A glutamate on a loop just past a helix marks this site on the 30S ribosomal protein S30 from Cytophagales. The binder is a nanobody, numbered sequentially along its chain. All structures and outcomes here come from prediction, and no affinity has been measured.

Target sequence: MNYTENYKGIKVDIQSVDMNVGDSVQQEVRSCLDKLLRFTPEIIWADVYFKTEGSGNTNNTVGMKLGVPGNDVFAEDNGENLVPMLKSVTDKLVRQLQKNKG

Starting nanobody: QVKLEESGGGSVQAGGSLRLSCAASGHTGSNYTMGWFRQVPGKEREGVARIRVGYGIIWYADSVRDRFTISQDNAKNTVYLQMNSLKLEDTAIYYCTLSYYEFDGYWKYIRVWGQGTQVTVSS

Predicted structure:
Amino acid sequence: MNYTENYKGIKVDIQSVDMNVGDSVQQEVRSCLDKLLRFTPEIIWADVYFKTEGSGNTNNTVGMKLGVPGNDVFAEDNGENLVPMLKSVTDKLVRQLQKNKG
Amino acid sequence: QVKLEESGGGSVQAGGSLRLSCAASGHTGSNYTMGWFRQVPGKEREGVARIRVGYGIIWYADSVRDRFTISQDNAKNTVYLQMNSLKLEDTAIYYCTLSYYEFDGYWKYIRVWGQGTQVTVSS
Repeated sequence: MNYTENYKGIKVDIQSVDMNVGDSVQQEVRSCLDKLLRFTPEIIWADVYFKTEGSGNTNNTVGMKLGVPGNDVFAEDNGENLVPMLKSVTDKLVRQLQKNKG
Repeated sequence: QVKLEESGGGSVQAGGSLRLSCAASGHTGSNYTMGWFRQVPGKEREGVARIRVGYGIIWYADSVRDRFTISQDNAKNTVYLQMNSLKLEDTAIYYCTLSYYEFDGYWKYIRVWGQGTQVTVSS
């Protein structure tokens, strides 16, 4: 699927391959972006992707790339449960943003 | 291009208040960020407060949270920093900034700095 919204001035693109991304996961993306905005007001876009490499959605990948001042930042996680994986990706991105407060 | 006009600096006793102003001219639309960084001589600049104009997204450094308030006047393209309960460690040169992204086949980040204004807090 492909889903786009403007969330608090962030152009959010959500892409998924061979899986559906429901409302609860979409809301978790918004919650993650709220956390990231605590570290900079200047997130202009976010590309979020979800994919599975196996039947039954047991080997999944979640990635997020952010357009921020300086270099874009990116993090990714693999696992079974999408919401914990989104939280893990977000924590990795927070650590990157903390290094480049500026 | 974009120009920043700063005002409101000066000297004040600890516990006092100051209000900084920064007016932008030649701006590039409705989606930009304004705010202040500060610098103590011999140290790196640090962010103080920033507001994403149009969306109202505000960020404060932890050291000034609850003491400083950033606000905007959209009609004048002006932001204000109300600095209350000032401390000795707030003494610095305060630089207004304006930043935005411009798309020209790729995203290009632009930041403009003001000349800076001295804020001095004494006991």

The glutamate is the target's Glu42. Around it lie the target's Pro41, a strand bearing Ile44 and Trp45, and loops carrying Lys8 and Gly9 on one side and Val68 and Pro69 on the other. Each trial edits the parent, the best design so far.

The first trial combines Thr33Val in CDR1 with Tyr109Phe in CDR3. Both original residues hydrogen-bond to the target's Glu42 and lie against it, and Tyr109 also touches Pro69. With these edits, the modelled complex seems more tightly bound, and the variant becomes the parent. Val33 now meets the target's Pro41 and Glu42, while Phe109 covers Glu42, Ile44, Val68 and Pro69. Both hydrogen bonds disappear, as do the contacts of the binder's Arg52 and Ile57 with Pro41 and a bond from its Tyr101 to the Val68 backbone. Broader nonpolar contact may outweigh these losses, though neither edit can be credited alone.

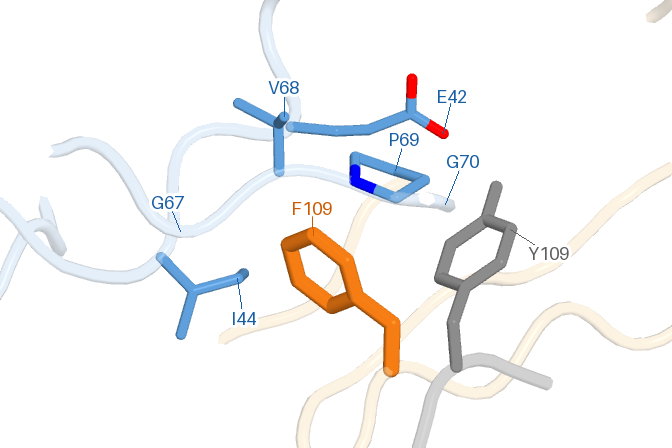
Tyr109Phe beside the target's Glu42, Ile44, Val68 and Pro69, with the old side chain gray, the new one orange and target residues blue. Throughout, dashed lines are the polar contacts of just the one model drawn; some don't hold up in repeat predictions, and the text doesn't count them.

Phe109Gly removes the ring lying over the target's Glu42, Ile44, Val68 and Pro69. The variant is predicted to bind the target worse, and the parent stays. Gly109 only grazes Ile44, and a new contact between the binder's Arg111 and Pro69 does not compensate. This largely hydrophobic patch probably needs a side chain to cover it.

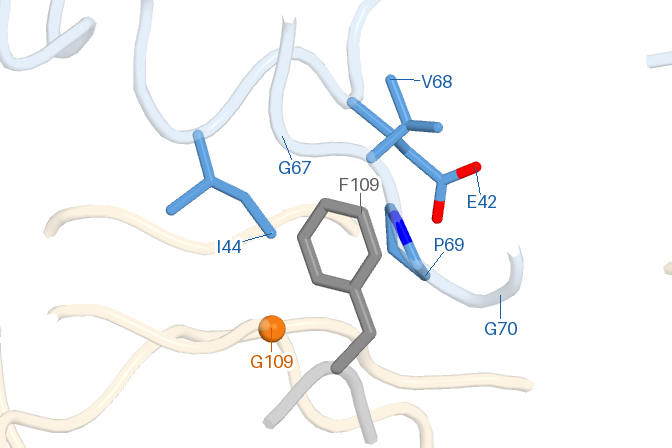
Phe109Gly near the target's Glu42, Ile44, Val68 and Pro69.

The next trial pairs Arg52Asn in CDR2 with Ser99Thr in CDR3. Arg52 hydrogen-bonds to the target backbone at Lys8, Gly9, Pro41 and Ile43, and Ser99 bonds to Glu42. Were the binder to take on both, the expected result would be a large loss of binding, so neither is kept. The variant cannot be placed reliably on the target. Asparagine is probably too short to bridge the two stretches of backbone, but the threonine may also contribute.

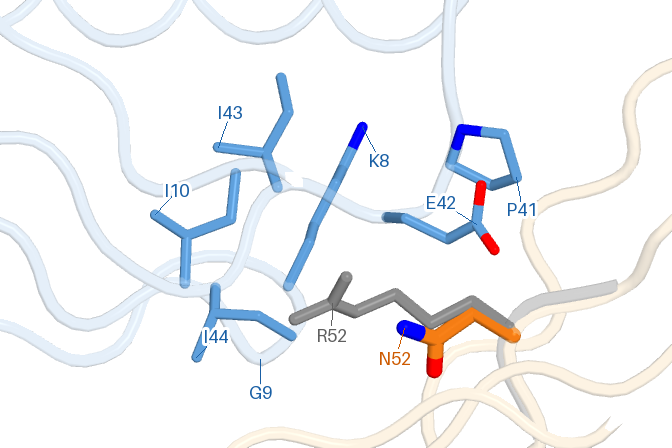
Arg52Asn, overlaid on the parent's pose, among the target's Lys8, Gly9, Pro41 and Ile43.

Arg52Lys with Phe109Tyr alters the same backbone-binding arginine and restores the hydroxyl to the ring beside the target's Glu42 and Pro69. Prediction places this variant far below the parent, which is retained. No dependable binding mode emerges. Since the starting design accommodates Tyr109, suspicion falls mainly on the lysine, although this pair does not isolate it.

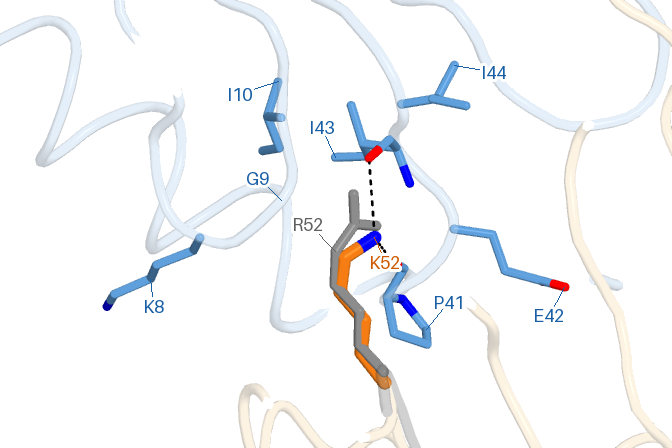
Arg52Lys among the target's Lys8, Gly9, Pro41 and Ile43.

Tyr55Arg replaces a CDR2 ring that rests on the target's Lys8 and Gly9. Here the computed call is that binding is sharply down, and the edit is dropped. The variant's position is uncertain. Losing a flat ring and bringing a positive charge near Lys8 could both be costly.

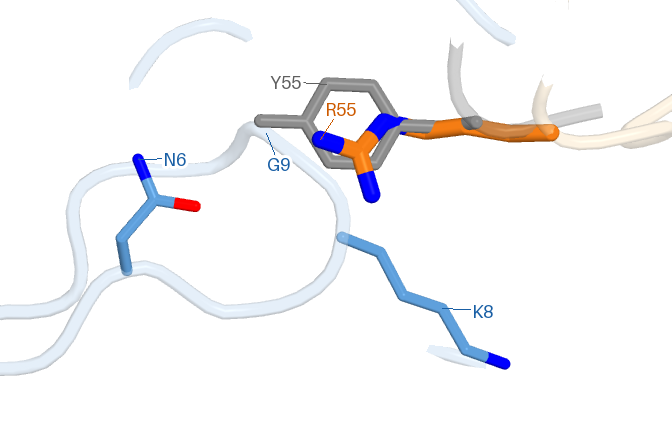
Tyr55Arg beside the target's Asn6, Lys8 and Gly9.

Tyr55Glu puts the opposite charge in place of that ring on the target's Lys8 and Gly9. Against this target the edit is predicted to be unfavorable, though less so than arginine, and Tyr55 stays. Again the model settles on no clear arrangement. Glutamate may suit the nearby lysine better, but neither charge appears to replace the aromatic surface.

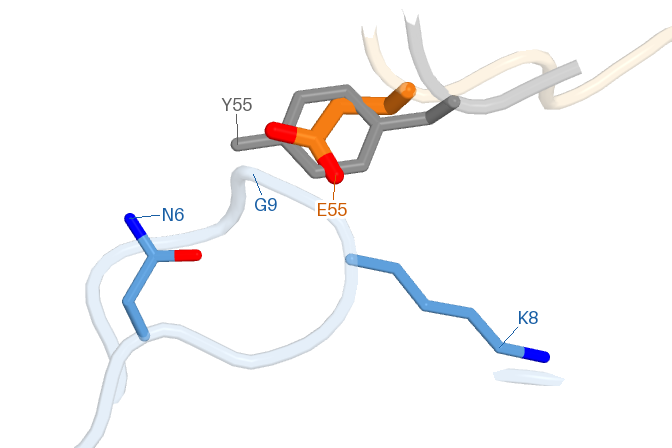
Tyr55Glu beside the target's Asn6, Lys8 and Gly9.

Ser99Tyr enlarges a small residue that hydrogen-bonds to the target's Glu42. With this edit, the modelled complex seems more loosely bound, and the parent is unchanged. The new contacts cannot be assigned with confidence. A tyrosine ring plausibly crowds the binder side chains already gathered around the glutamate.

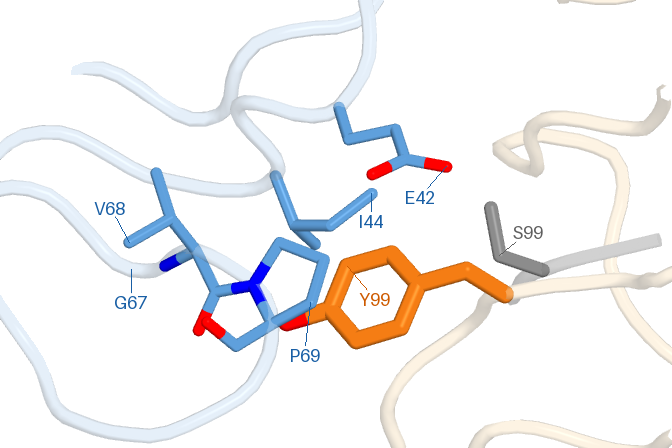
Ser99Tyr near the target's Glu42, Ile44 and Pro69.

Trp59Leu shrinks a CDR2 residue that touches the target's Phe39, Pro41 and Gly102. The variant is predicted to bind about equally well and does not displace the parent. Leu59 keeps only Pro41, and the binder's Arg50 loses its packing against Glu42 and its bond to the Gly102 backbone. The contacts with Phe39 and Gly102 therefore seem to add little.

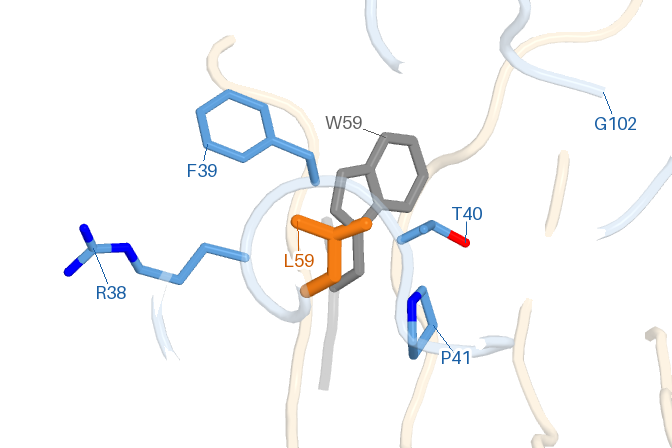
Trp59Leu near the target's Phe39, Pro41 and Gly102.

Arg52Val exchanges the arginine bonded to the target backbone at Lys8, Gly9, Pro41 and Ile43 for a short hydrophobic residue. The expected result is a large loss of binding, and the edit is discarded. No credible complex is obtained. Valine's side chain cannot donate hydrogen bonds, and this single edit suggests that losing the arginine could suffice to explain the earlier paired results.

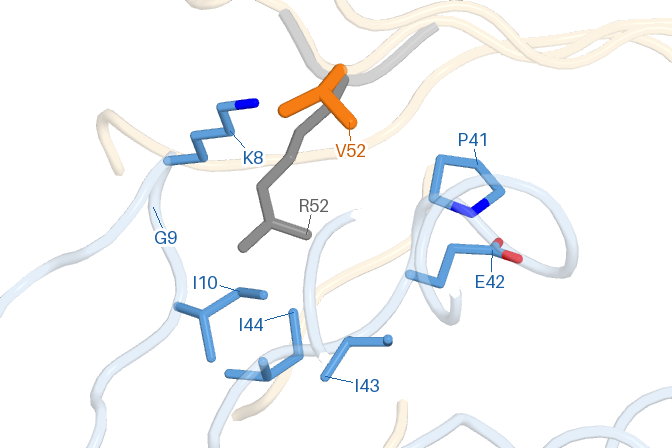
Arg52Val, overlaid on the parent's pose, among the target's Lys8, Gly9, Pro41 and Ile43.

Tyr55Gly strips away the side chain resting on the target's Lys8 and Gly9. Prediction puts the variant far below the parent, so the tyrosine remains. Its placement is unresolved. Because glycine adds no charge, the loss of the ring itself probably matters, perhaps along with greater flexibility in CDR2.

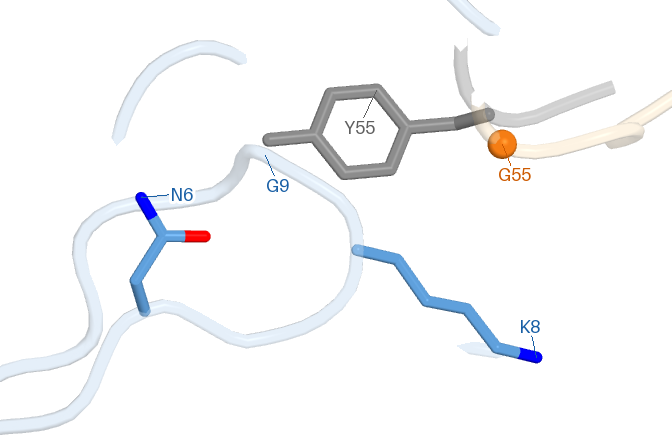
Tyr55Gly beside the target's Asn6, Lys8 and Gly9.

Tyr101Trp enlarges a CDR3 aromatic residue that, in the parent, touches only the target's Ile44. The computed call is that binding is up, and this variant becomes the parent. Trp101 spreads across Ile44, Gly67, Val68 and Pro69 and hydrogen-bonds to the Glu42 backbone. The binder's Tyr55 also gains a bond to the Gly9 backbone. The indole likely suits this patch by combining a broad nonpolar face with a hydrogen-bond donor.

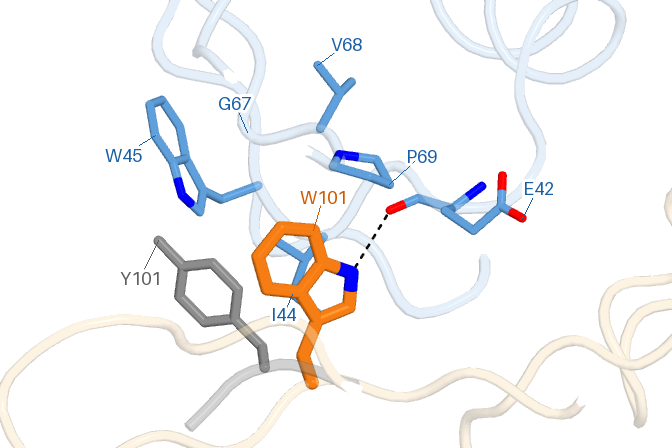
Tyr101Trp among the target's Glu42, Ile44, Gly67, Val68 and Pro69.

Val33Leu lengthens the side chain that sits against the target's Pro41 and Glu42. The edit is predicted to be strongly unfavorable and is not carried forward. The variant finds no well-defined position. Both residues are hydrophobic, so shape is the likely cause: a space that admits valine or threonine may be too tight for leucine.

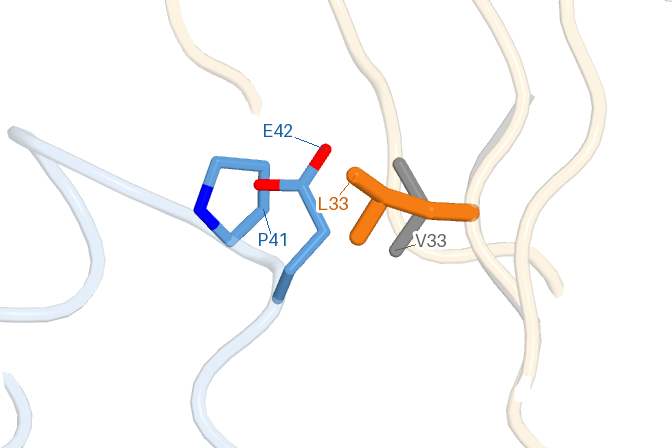
Val33Leu, overlaid on the parent's pose, beside the target's Pro41 and Glu42.

Arg50Asn and Tyr55Thr are tried together in CDR2. Arg50 lies against the target's Pro41 and forms a salt bridge with Glu42, while Tyr55 covers Lys8 and Gly9 and bonds to the Gly9 backbone. With both edits, the modelled complex seems far more loosely bound, and the parent stands. No reliable contacts can be read. The pair removes both a complementary charge and a ring, and their shares cannot be separated.

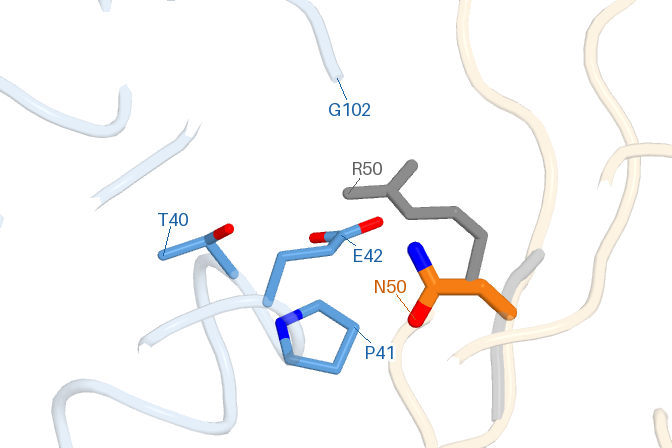
Arg50Asn, overlaid on the parent's pose, near the target's Pro41, Glu42 and Gly102.

Tyr55Arg is tried again, now in the parent carrying Trp101, where the tyrosine both touches and hydrogen-bonds to the target's Gly9 and lies against Lys8. The variant is predicted to bind far worse and is set aside. Its docking is again uncertain, so the gain in CDR3 apparently cannot offset this change in CDR2.

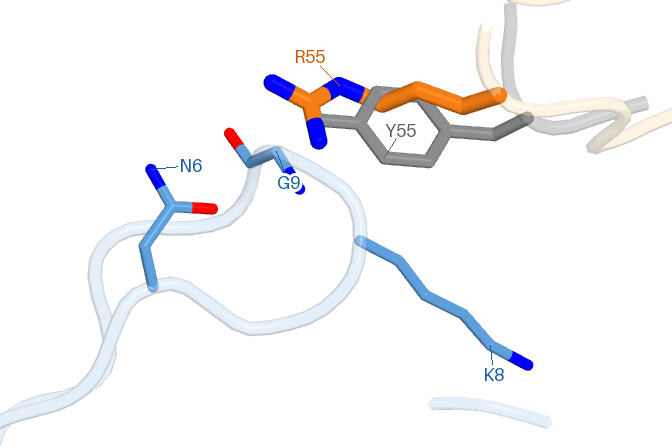
Tyr55Arg near the target's Asn6, Lys8 and Gly9.

Arg52Lys, this time alone, keeps the charge of the residue bonded to the target backbone at Lys8, Gly9, Pro41 and Ile43. Were the binder to adopt it, a large loss of binding would be expected, so Arg52 stays. The model offers no trustworthy complex. Charge alone seems insufficient: arginine's flat guanidinium group can reach several backbone carbonyls at once, in a geometry that lysine's single amine probably cannot match.

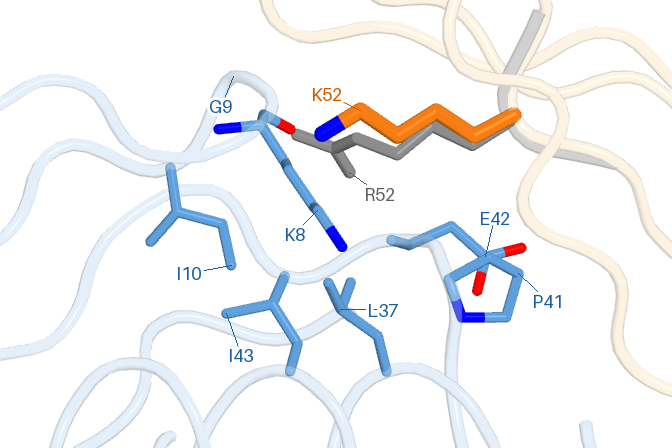
Arg52Lys, overlaid on the parent's pose, among the target's Lys8, Gly9, Pro41 and Ile43.

Gly54Asp adds an acidic side chain at a CDR2 position with no persistent target contact. Prediction places the variant above the parent, which it replaces. Asp54 makes no lasting contact either, so the contacts do not explain the gain. An effect on loop shape or overall charge is possible.

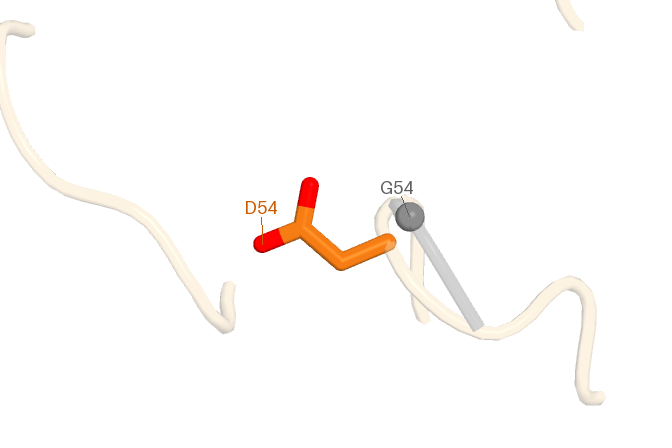
Gly54Asp, with no target residue close enough to be drawn.

Arg50Phe replaces the arginine that touches the target's Pro41, forms a salt bridge with Glu42 and bonds to the Gly102 backbone. The computed call is that binding is down, and the parent is kept. Phe50 only brushes Pro41. The binder's Ser99 regains a bond to Glu42, but Trp59 loses Gly102, and Trp101 loses both Gly67 and its bond to the Glu42 backbone. The ring probably deprives the glutamate of a charged partner and unsettles neighboring contacts.

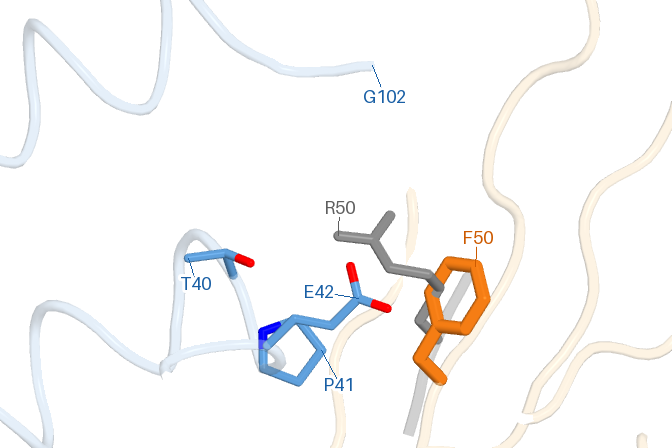
Arg50Phe near the target's Pro41, Glu42 and Gly102.

Val33Thr with Arg111Thr changes the valine against the target's Pro41 and Glu42 and a CDR3 arginine that forms a salt bridge with Glu42. The pair is predicted to be strongly unfavorable, and neither edit is kept. The binding mode is left undetermined. Thr33 is accommodated in the starting design, which points toward the lost salt bridge, but neither edit is tested alone.

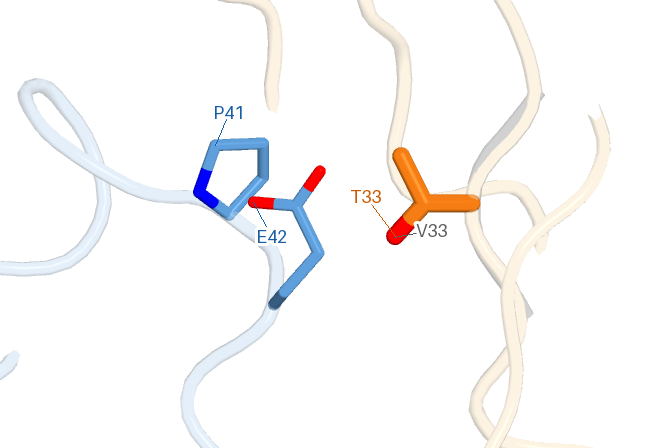
Val33Thr, overlaid on the parent's pose, beside the target's Pro41 and Glu42.

The best design overall carries Thr33Val, Gly54Asp, Tyr101Trp and Tyr109Phe. It is predicted to bind far better than the starting nanobody, with moderate confidence in the modelled interface.

Final sequence: QVKLEESGGGSVQAGGSLRLSCAASGHTGSNYVMGWFRQVPGKEREGVARIRVDYGIIWYADSVRDRFTISQDNAKNTVYLQMNSLKLEDTAIYYCTLSYWEFDGYWKFIRVWGQGTQVTVSS

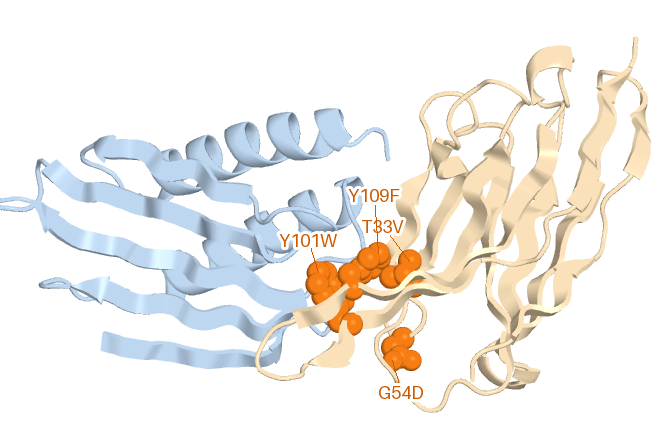
The whole final complex, with the target pale blue, the binder pale orange and side chains that differ from the start as orange spheres.

The predictions favor a binder that surrounds the target's Glu42 with positive charge, from Arg50 and probably Arg111, and bridges the target backbone at Lys8, Gly9, Pro41 and Ile43 with arginine specifically at position 52. They favor tyrosine at binder position 55 over the target's Lys8 and Gly9, and tryptophan at 101 with an aromatic ring at 109 over the patch around Ile44 and Pro69. Binder positions 33 and 99 appear to need compact side chains, such as valine and serine. Position 59 tolerates leucine, and aspartate is preferred to glycine at 54 for reasons that remain unclear. The changes to avoid are replacing the interface arginines, even with lysine at 52, trading Tyr55 for a charged or small residue, emptying position 109, and adding bulk at 33 or 99.